The target is a Fido domain-containing protein from Fundidesulfovibrio magnetotacticus, or possibly one domain of it.

Target sequence: MQLAAHGEPDVFDLAAAYAFGIARDHPFMDGNKRTAYVACMLFLRLHGAWVRISAAARVVLFERLGKGELGQDALAARLRAGSEK

The site is mostly helical, with nonpolar target residues such as Val38, Leu42 and Val59 alongside the charged Asp30, Arg34, Arg45 and Arg58. The binder is an 85-residue minibinder with four helices.

Starting sequence: DLELAAEILKGIMKAAKKAKNWKEFLEKLIKILEKFVDKMPPPKKTIVKKFIKGLKKVIKKTDDDDDDTDDAYFELFDEIDKIPR

Here is the predicted structure of the unmutated complex.
Amino acid sequence: MQLAAHGEPDVFDLAAAYAFGIARDHPFMDGNKRTAYVACMLFLRLHGAWVRISAAARVVLFERLGKGELGQDALAARLRAGSEK
Amino acid sequence: DLELAAEILKGIMKAAKKAKNWKEFLEKLIKILEKFVDKMPPPKKTIVKKFIKGLKKVIKKTDDDDDDTDDAYFELFDEIDKIPR
């Protein structure tokens, strides 16, 4: 829900927050990036959002997320840019 | 709705902490989704059923000794992208 008066995050902001948390704060092994991706895609699809990003670009995107080289807002922006109506 | 997505994500985060490897995580995730799918209204119910089907295909391709190789990432991304809208 996007209500400017309340300043609430949209679905891409929320998806990015969950992916960021999984990638950085829940360290089981090298599976964190794959877990973050699956959780992110599931959340988006549950809210009617479909994102198309090439496989190569997704590897880079989630690798940077895991390394701390990609901010949460940057991830949200990339997901939003790839969204299909 | 947001409340249902939050419950699923809480379960995902618990599964990520408890799973010993990627395959075990996928098994736990499928159980979580199967637990909630019957409570979902039709558009979300169908989306989750298709997601479960895709995850079961990923599990069939996943060894117990799975590592975070580039091939494992490409296989996951490919299977998730194949899940129909």

All structures and binding effects here are computed, not measured. Each design is compared with its parent, the best design up to that point.

The first design puts valine in place of Ala16 and isoleucine in place of Trp22, and is predicted to destabilize the complex. Val16 trades target Phe28 for Ile22 and Thr35. The tryptophan lay against target Arg34 and Thr35, whereas the smaller isoleucine only grazes Gly31 and Thr35, which may account for the loss.

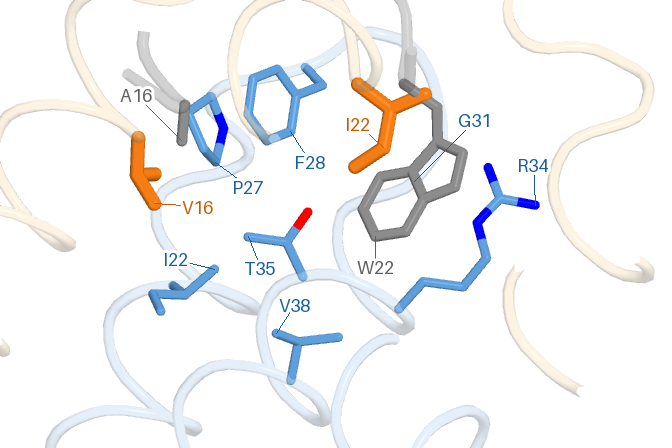
Valine at 16 and isoleucine at 22 near target Ile22, Phe28, Arg34 and Thr35, with old side chains gray, new ones orange and target residues blue. Here and below, any dashes link polar atoms that lie close in one sampled model; the text goes by what most predictions agree on, which may be fewer bonds.

With methionine in place of Leu9, phenylalanine in place of Trp22 and isoleucine in place of Phe51, the binder is expected to attach more firmly. The pose shifts. Met9 adds target Phe43 to Tyr18, and Phe22 adds target Val38 to Arg34 and Thr35, while Ile51 gives up most of the old ring's contacts. A better nonpolar fit is plausible, though no single change can be credited. This design becomes the parent.

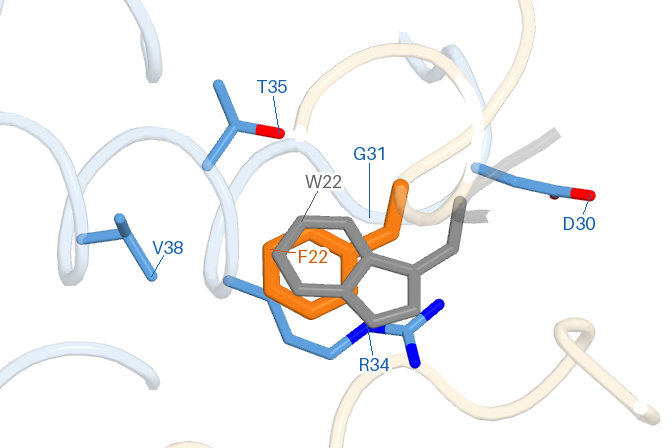
Phenylalanine in place of Trp22, with target Arg34, Thr35 and Val38.

Glutamate in place of Asp67 and aspartate in place of Ile80 should leave binding about unchanged. They form salt bridges with target Arg34 and Arg45, respectively. However, Glu67 approaches the like-charged target Asp30, and binder Asp81 loses its own bridge to Arg45, so gains and costs may cancel.

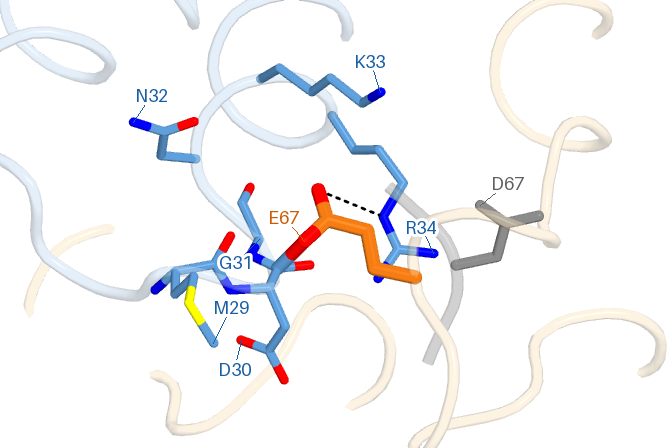
Glutamate in place of Asp67, with target Asp30, Gly31 and Arg34.

Tryptophan in place of Leu29, arginine in place of Phe74 and alanine in place of Ile80 are predicted to be strongly unfavorable. Phe74 covered target Tyr37, Arg58 and Val59, but arginine finds no stable partner, and Ala80 keeps only a backbone hydrogen bond to target Arg45. Trp29 extends from target Leu42 to Val38 and Ala39, yet the pose shifts and neighboring binder residues lose their hold there, suggesting crowding.

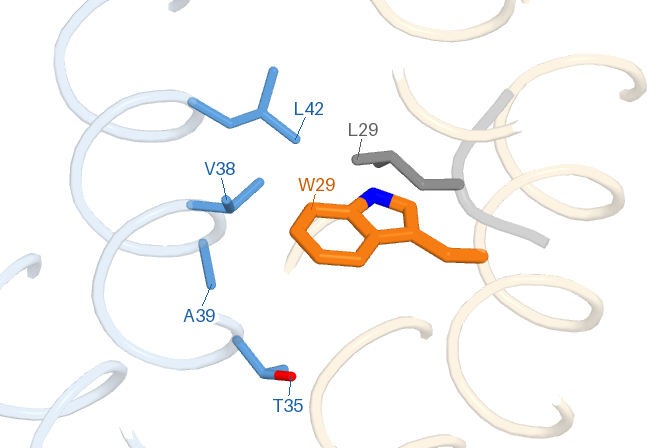
Tryptophan in place of Leu29, with target Val38, Ala39 and Leu42.

Tyrosine in place of Met13, glycine in place of Val48 and glutamate in place of Asp67 give a modelled interface worse than the parent's. Tyr13 hydrogen-bonds to target Asp25 but abandons Tyr18, and Glu67 makes a backbone hydrogen bond with target Arg34. Gly48 loses a marginal contact with target Leu46 and may loosen the third helix.

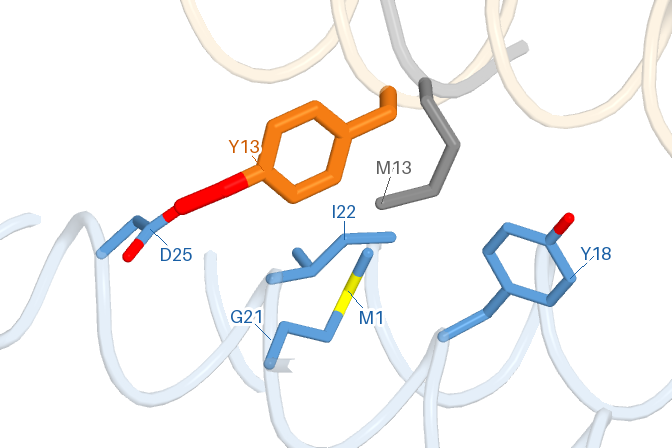
Tyrosine in place of Met13, with target Tyr18, Ile22 and Asp25.

The variant with asparagine in place of both Asp67 and Asp70 is expected to keep roughly the parent's affinity. Both positions withdraw from target Arg34, suggesting that neither charge is essential in this parent.

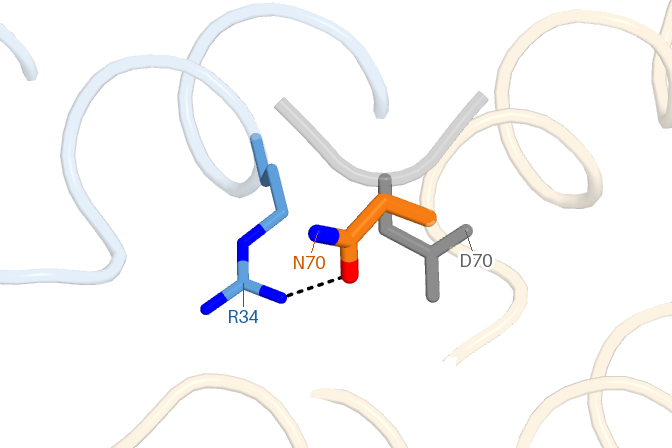
Asparagine in place of Asp70, with target Arg34.

Valine in place of Lys17 and lysine in place of Leu33 greatly destabilize the predicted complex. Val17 gains a backbone hydrogen bond to target His26. Lys33 still touches target Leu42, but placing a charge against this nonpolar residue is probably costly.

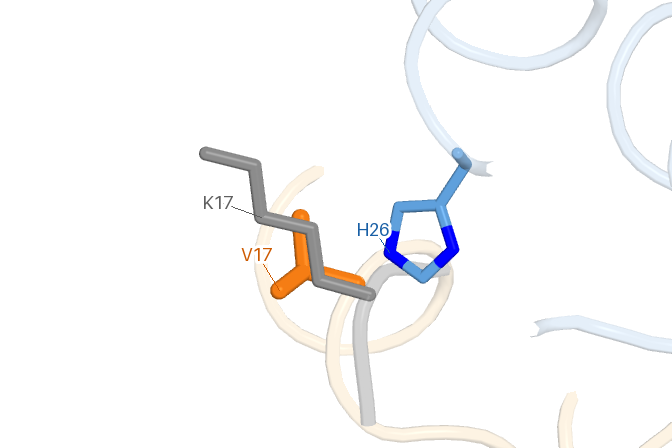
Valine in place of Lys17, with target His26.

Carrying isoleucine in place of Val48, tryptophan in place of Phe74 and methionine in place of Ile83, the binder should attach about as firmly as the parent. Ile48 reaches target Leu46, while Met83 loses a faint contact with target Trp50. Trp74 retains the old ring's partners and adds target Phe62, so a larger aromatic appears tolerated, although binder Asp81 loses its bridge to target Arg58.

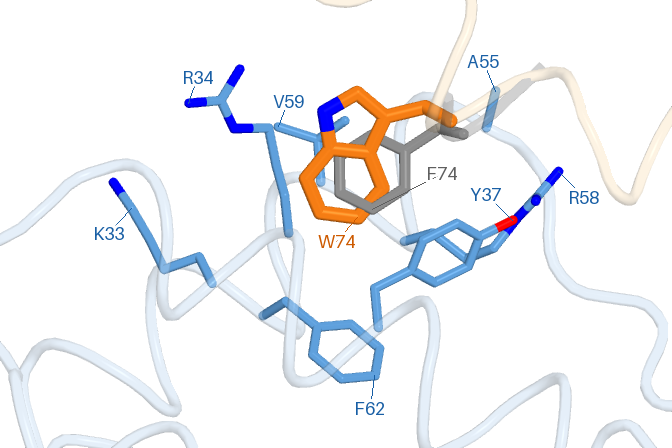
Tryptophan in place of Phe74, with target Tyr37, Arg58, Val59 and Phe62.

Serine in place of Ala16 and proline in place of Asp65 are expected to leave binding much the same. The small serine stays against target Ile22 and adds a backbone hydrogen bond to His26. Position 65, in a loop, has no lasting target contact in either form.

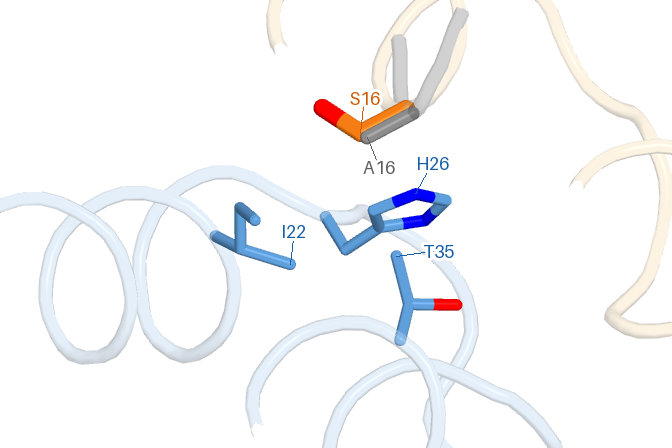
Serine in place of Ala16, with target Ile22 and His26.

Methionine in place of Lys44 and glutamate in place of Asp71 are computed to be about neutral. Met44 still rests against target Leu46 but lacks the lysine's hydrogen bond to its backbone, which therefore seems dispensable. Neither acid at 71 engages the target.

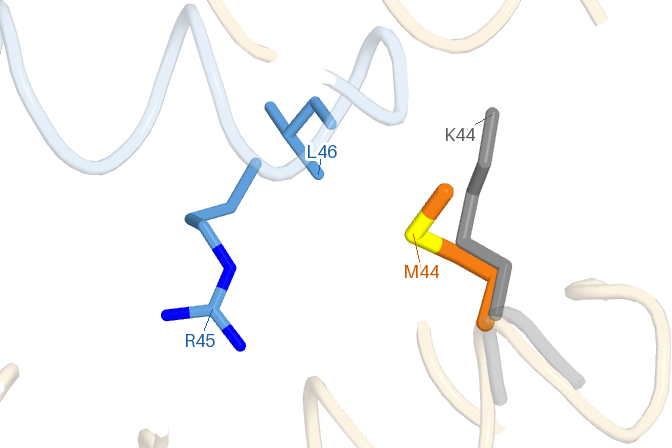
Methionine in place of Lys44, with target Arg45 and Leu46.

Phenylalanine in place of Ala19, aspartate in place of Phe22 and lysine in place of Phe74 yield a far poorer modelled interface. Asp22 leaves target Arg34, Thr35 and Val38 for Gly31 and the Asn32 backbone. Neither Phe19 nor Lys74 holds a target contact, and the pose shifts. Exchanging two interface rings for charges probably removes important nonpolar burial.

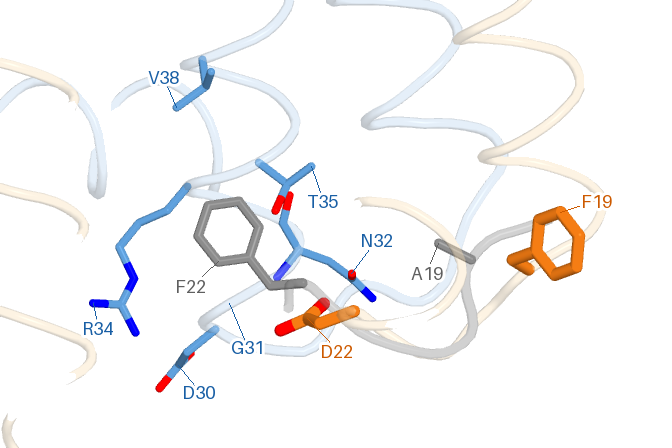
Aspartate at 22 and phenylalanine at 19, with target Gly31, Asn32, Arg34 and Val38.

The variant with phenylalanine in place of both Leu33 and Asp70 is predicted to lose affinity. Phe33 stays on target Leu42, while position 70 moves from target Arg34 to Val59 and Glu63. The contacts do not explain the decline.

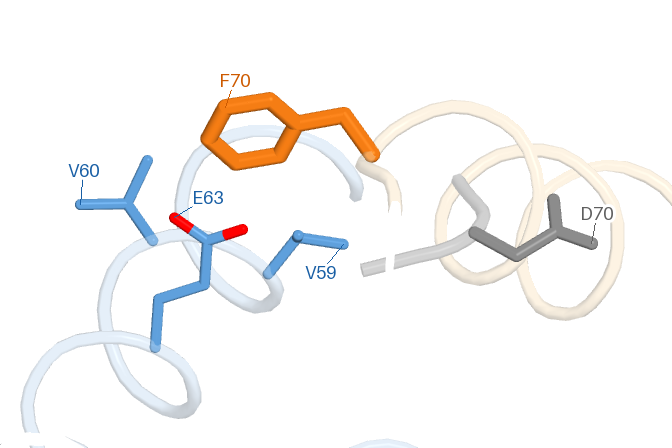
Phenylalanine in place of Asp70, with target Val59 and Glu63 and the old binder overlaid on the new pose.

Tyrosine in place of Phe22 and leucine in place of Phe77 sharply destabilize the modelled complex. Leu77 keeps target Tyr37, Val38 and Met41 and adds Arg58 and Phe62. Tyr22, however, leaves its three partners for target Phe28 and Asn32 as the pose shifts. Its hydroxyl may be hard to bury at the original site, though Leu77 could also contribute.

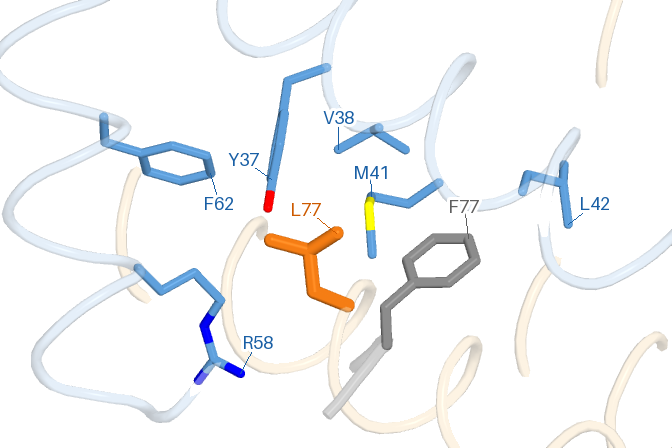
Leucine in place of Phe77, with target Tyr37, Val38, Met41 and Phe62.

With leucine in place of Ile47 and glutamine in place of Tyr73, the binder is predicted to attach far more firmly. Isoleucine only brushed target Arg45, whereas leucine settles against it and Trp50. Gln73 keeps target Arg34 but releases Tyr37, and binder Asp66 forms a salt bridge with Arg34. Leucine's shape and the slimmer glutamine may seat the helices better, but their shares cannot be separated. This design becomes the parent.

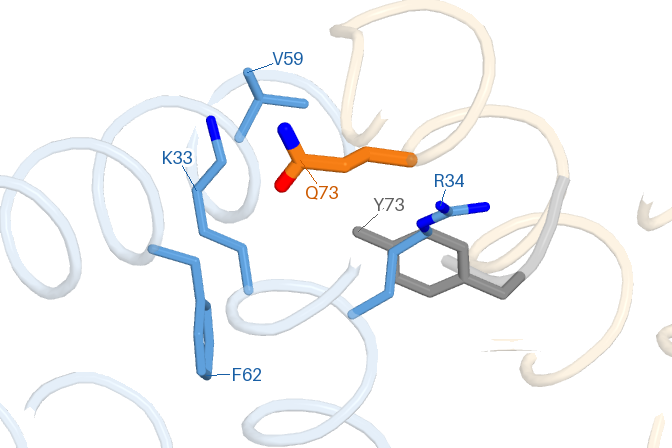
Glutamine in place of Tyr73, with target Lys33 and Arg34 and the old binder overlaid on the new pose.

Asparagine in place of Leu2 and leucine in place of Phe25 are expected to weaken binding greatly. Position 2 only skims target His47 in either form. Leu25 keeps target Thr35 but loses Val38, and the Asp66 bridge to target Arg34 disappears, suggesting that the ring helps hold this region together.

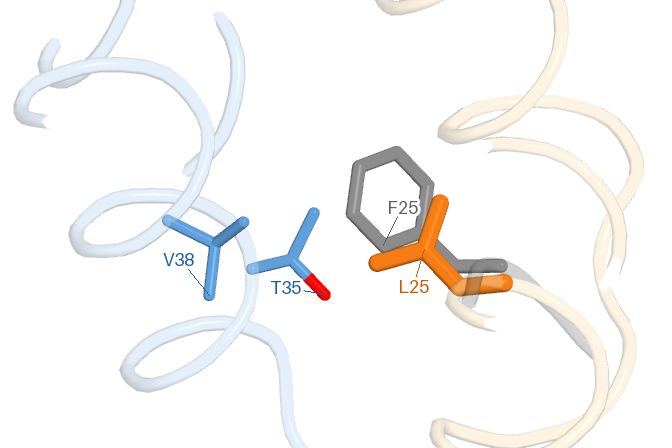
Leucine in place of Phe25, with target Thr35 and Val38.

Valine in place of Leu2 and valine in place of Phe74 are also computed to be strongly unfavorable. Val2 loses the faint contact with target His47. Val74 touches target Ala55 and Ala56 but not Val59, so nonpolar character without size may be insufficient here.

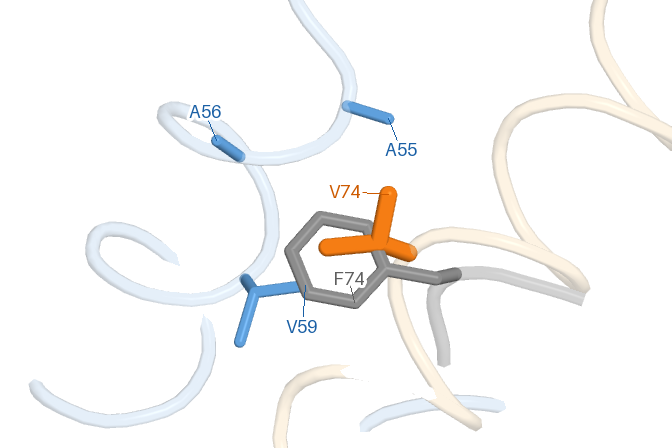
Valine in place of Phe74, with target Ala55, Ala56 and Val59.

The best design carries Met9, Phe22, Leu47, Ile51 and Gln73. It is predicted to bind far better than the starting design, with a confidently modelled interface.

Final sequence: DLELAAEIMKGIMKAAKKAKNFKEFLEKLIKILEKFVDKMPPPKKTLVKKIIKGLKKVIKKTDDDDDDTDDAQFELFDEIDKIPR

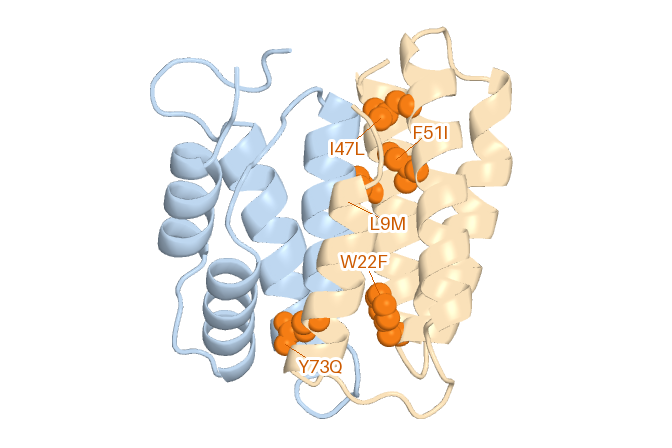
The final complex, with the target pale blue, the binder pale orange and side chains that differ from the start as orange spheres.

The predictions favor a broad nonpolar interface, although every design combines changes and single-position preferences remain inferences. Binder Phe22 and Phe25 cover target Thr35 and Val38, while Phe74 and Phe77 cover target Ala55 and Val59, with tryptophan tolerated at 74. Methionines at 9 and 13 suit target Tyr18, and Leu47 and Ile51 lie along target Arg45. Target Arg34 is met by Gln73 and the acidic Asp66 and Asp68, and target Arg58 by Asp81.

The predictions disfavor charged or smaller residues at binder positions 22 and 74, tyrosine at 22, leucine at 25, and added bulk or charge at 29 and 33. Extra hydrogen bonds or salt bridges do not reliably improve predicted binding, particularly when nonpolar contacts are given up.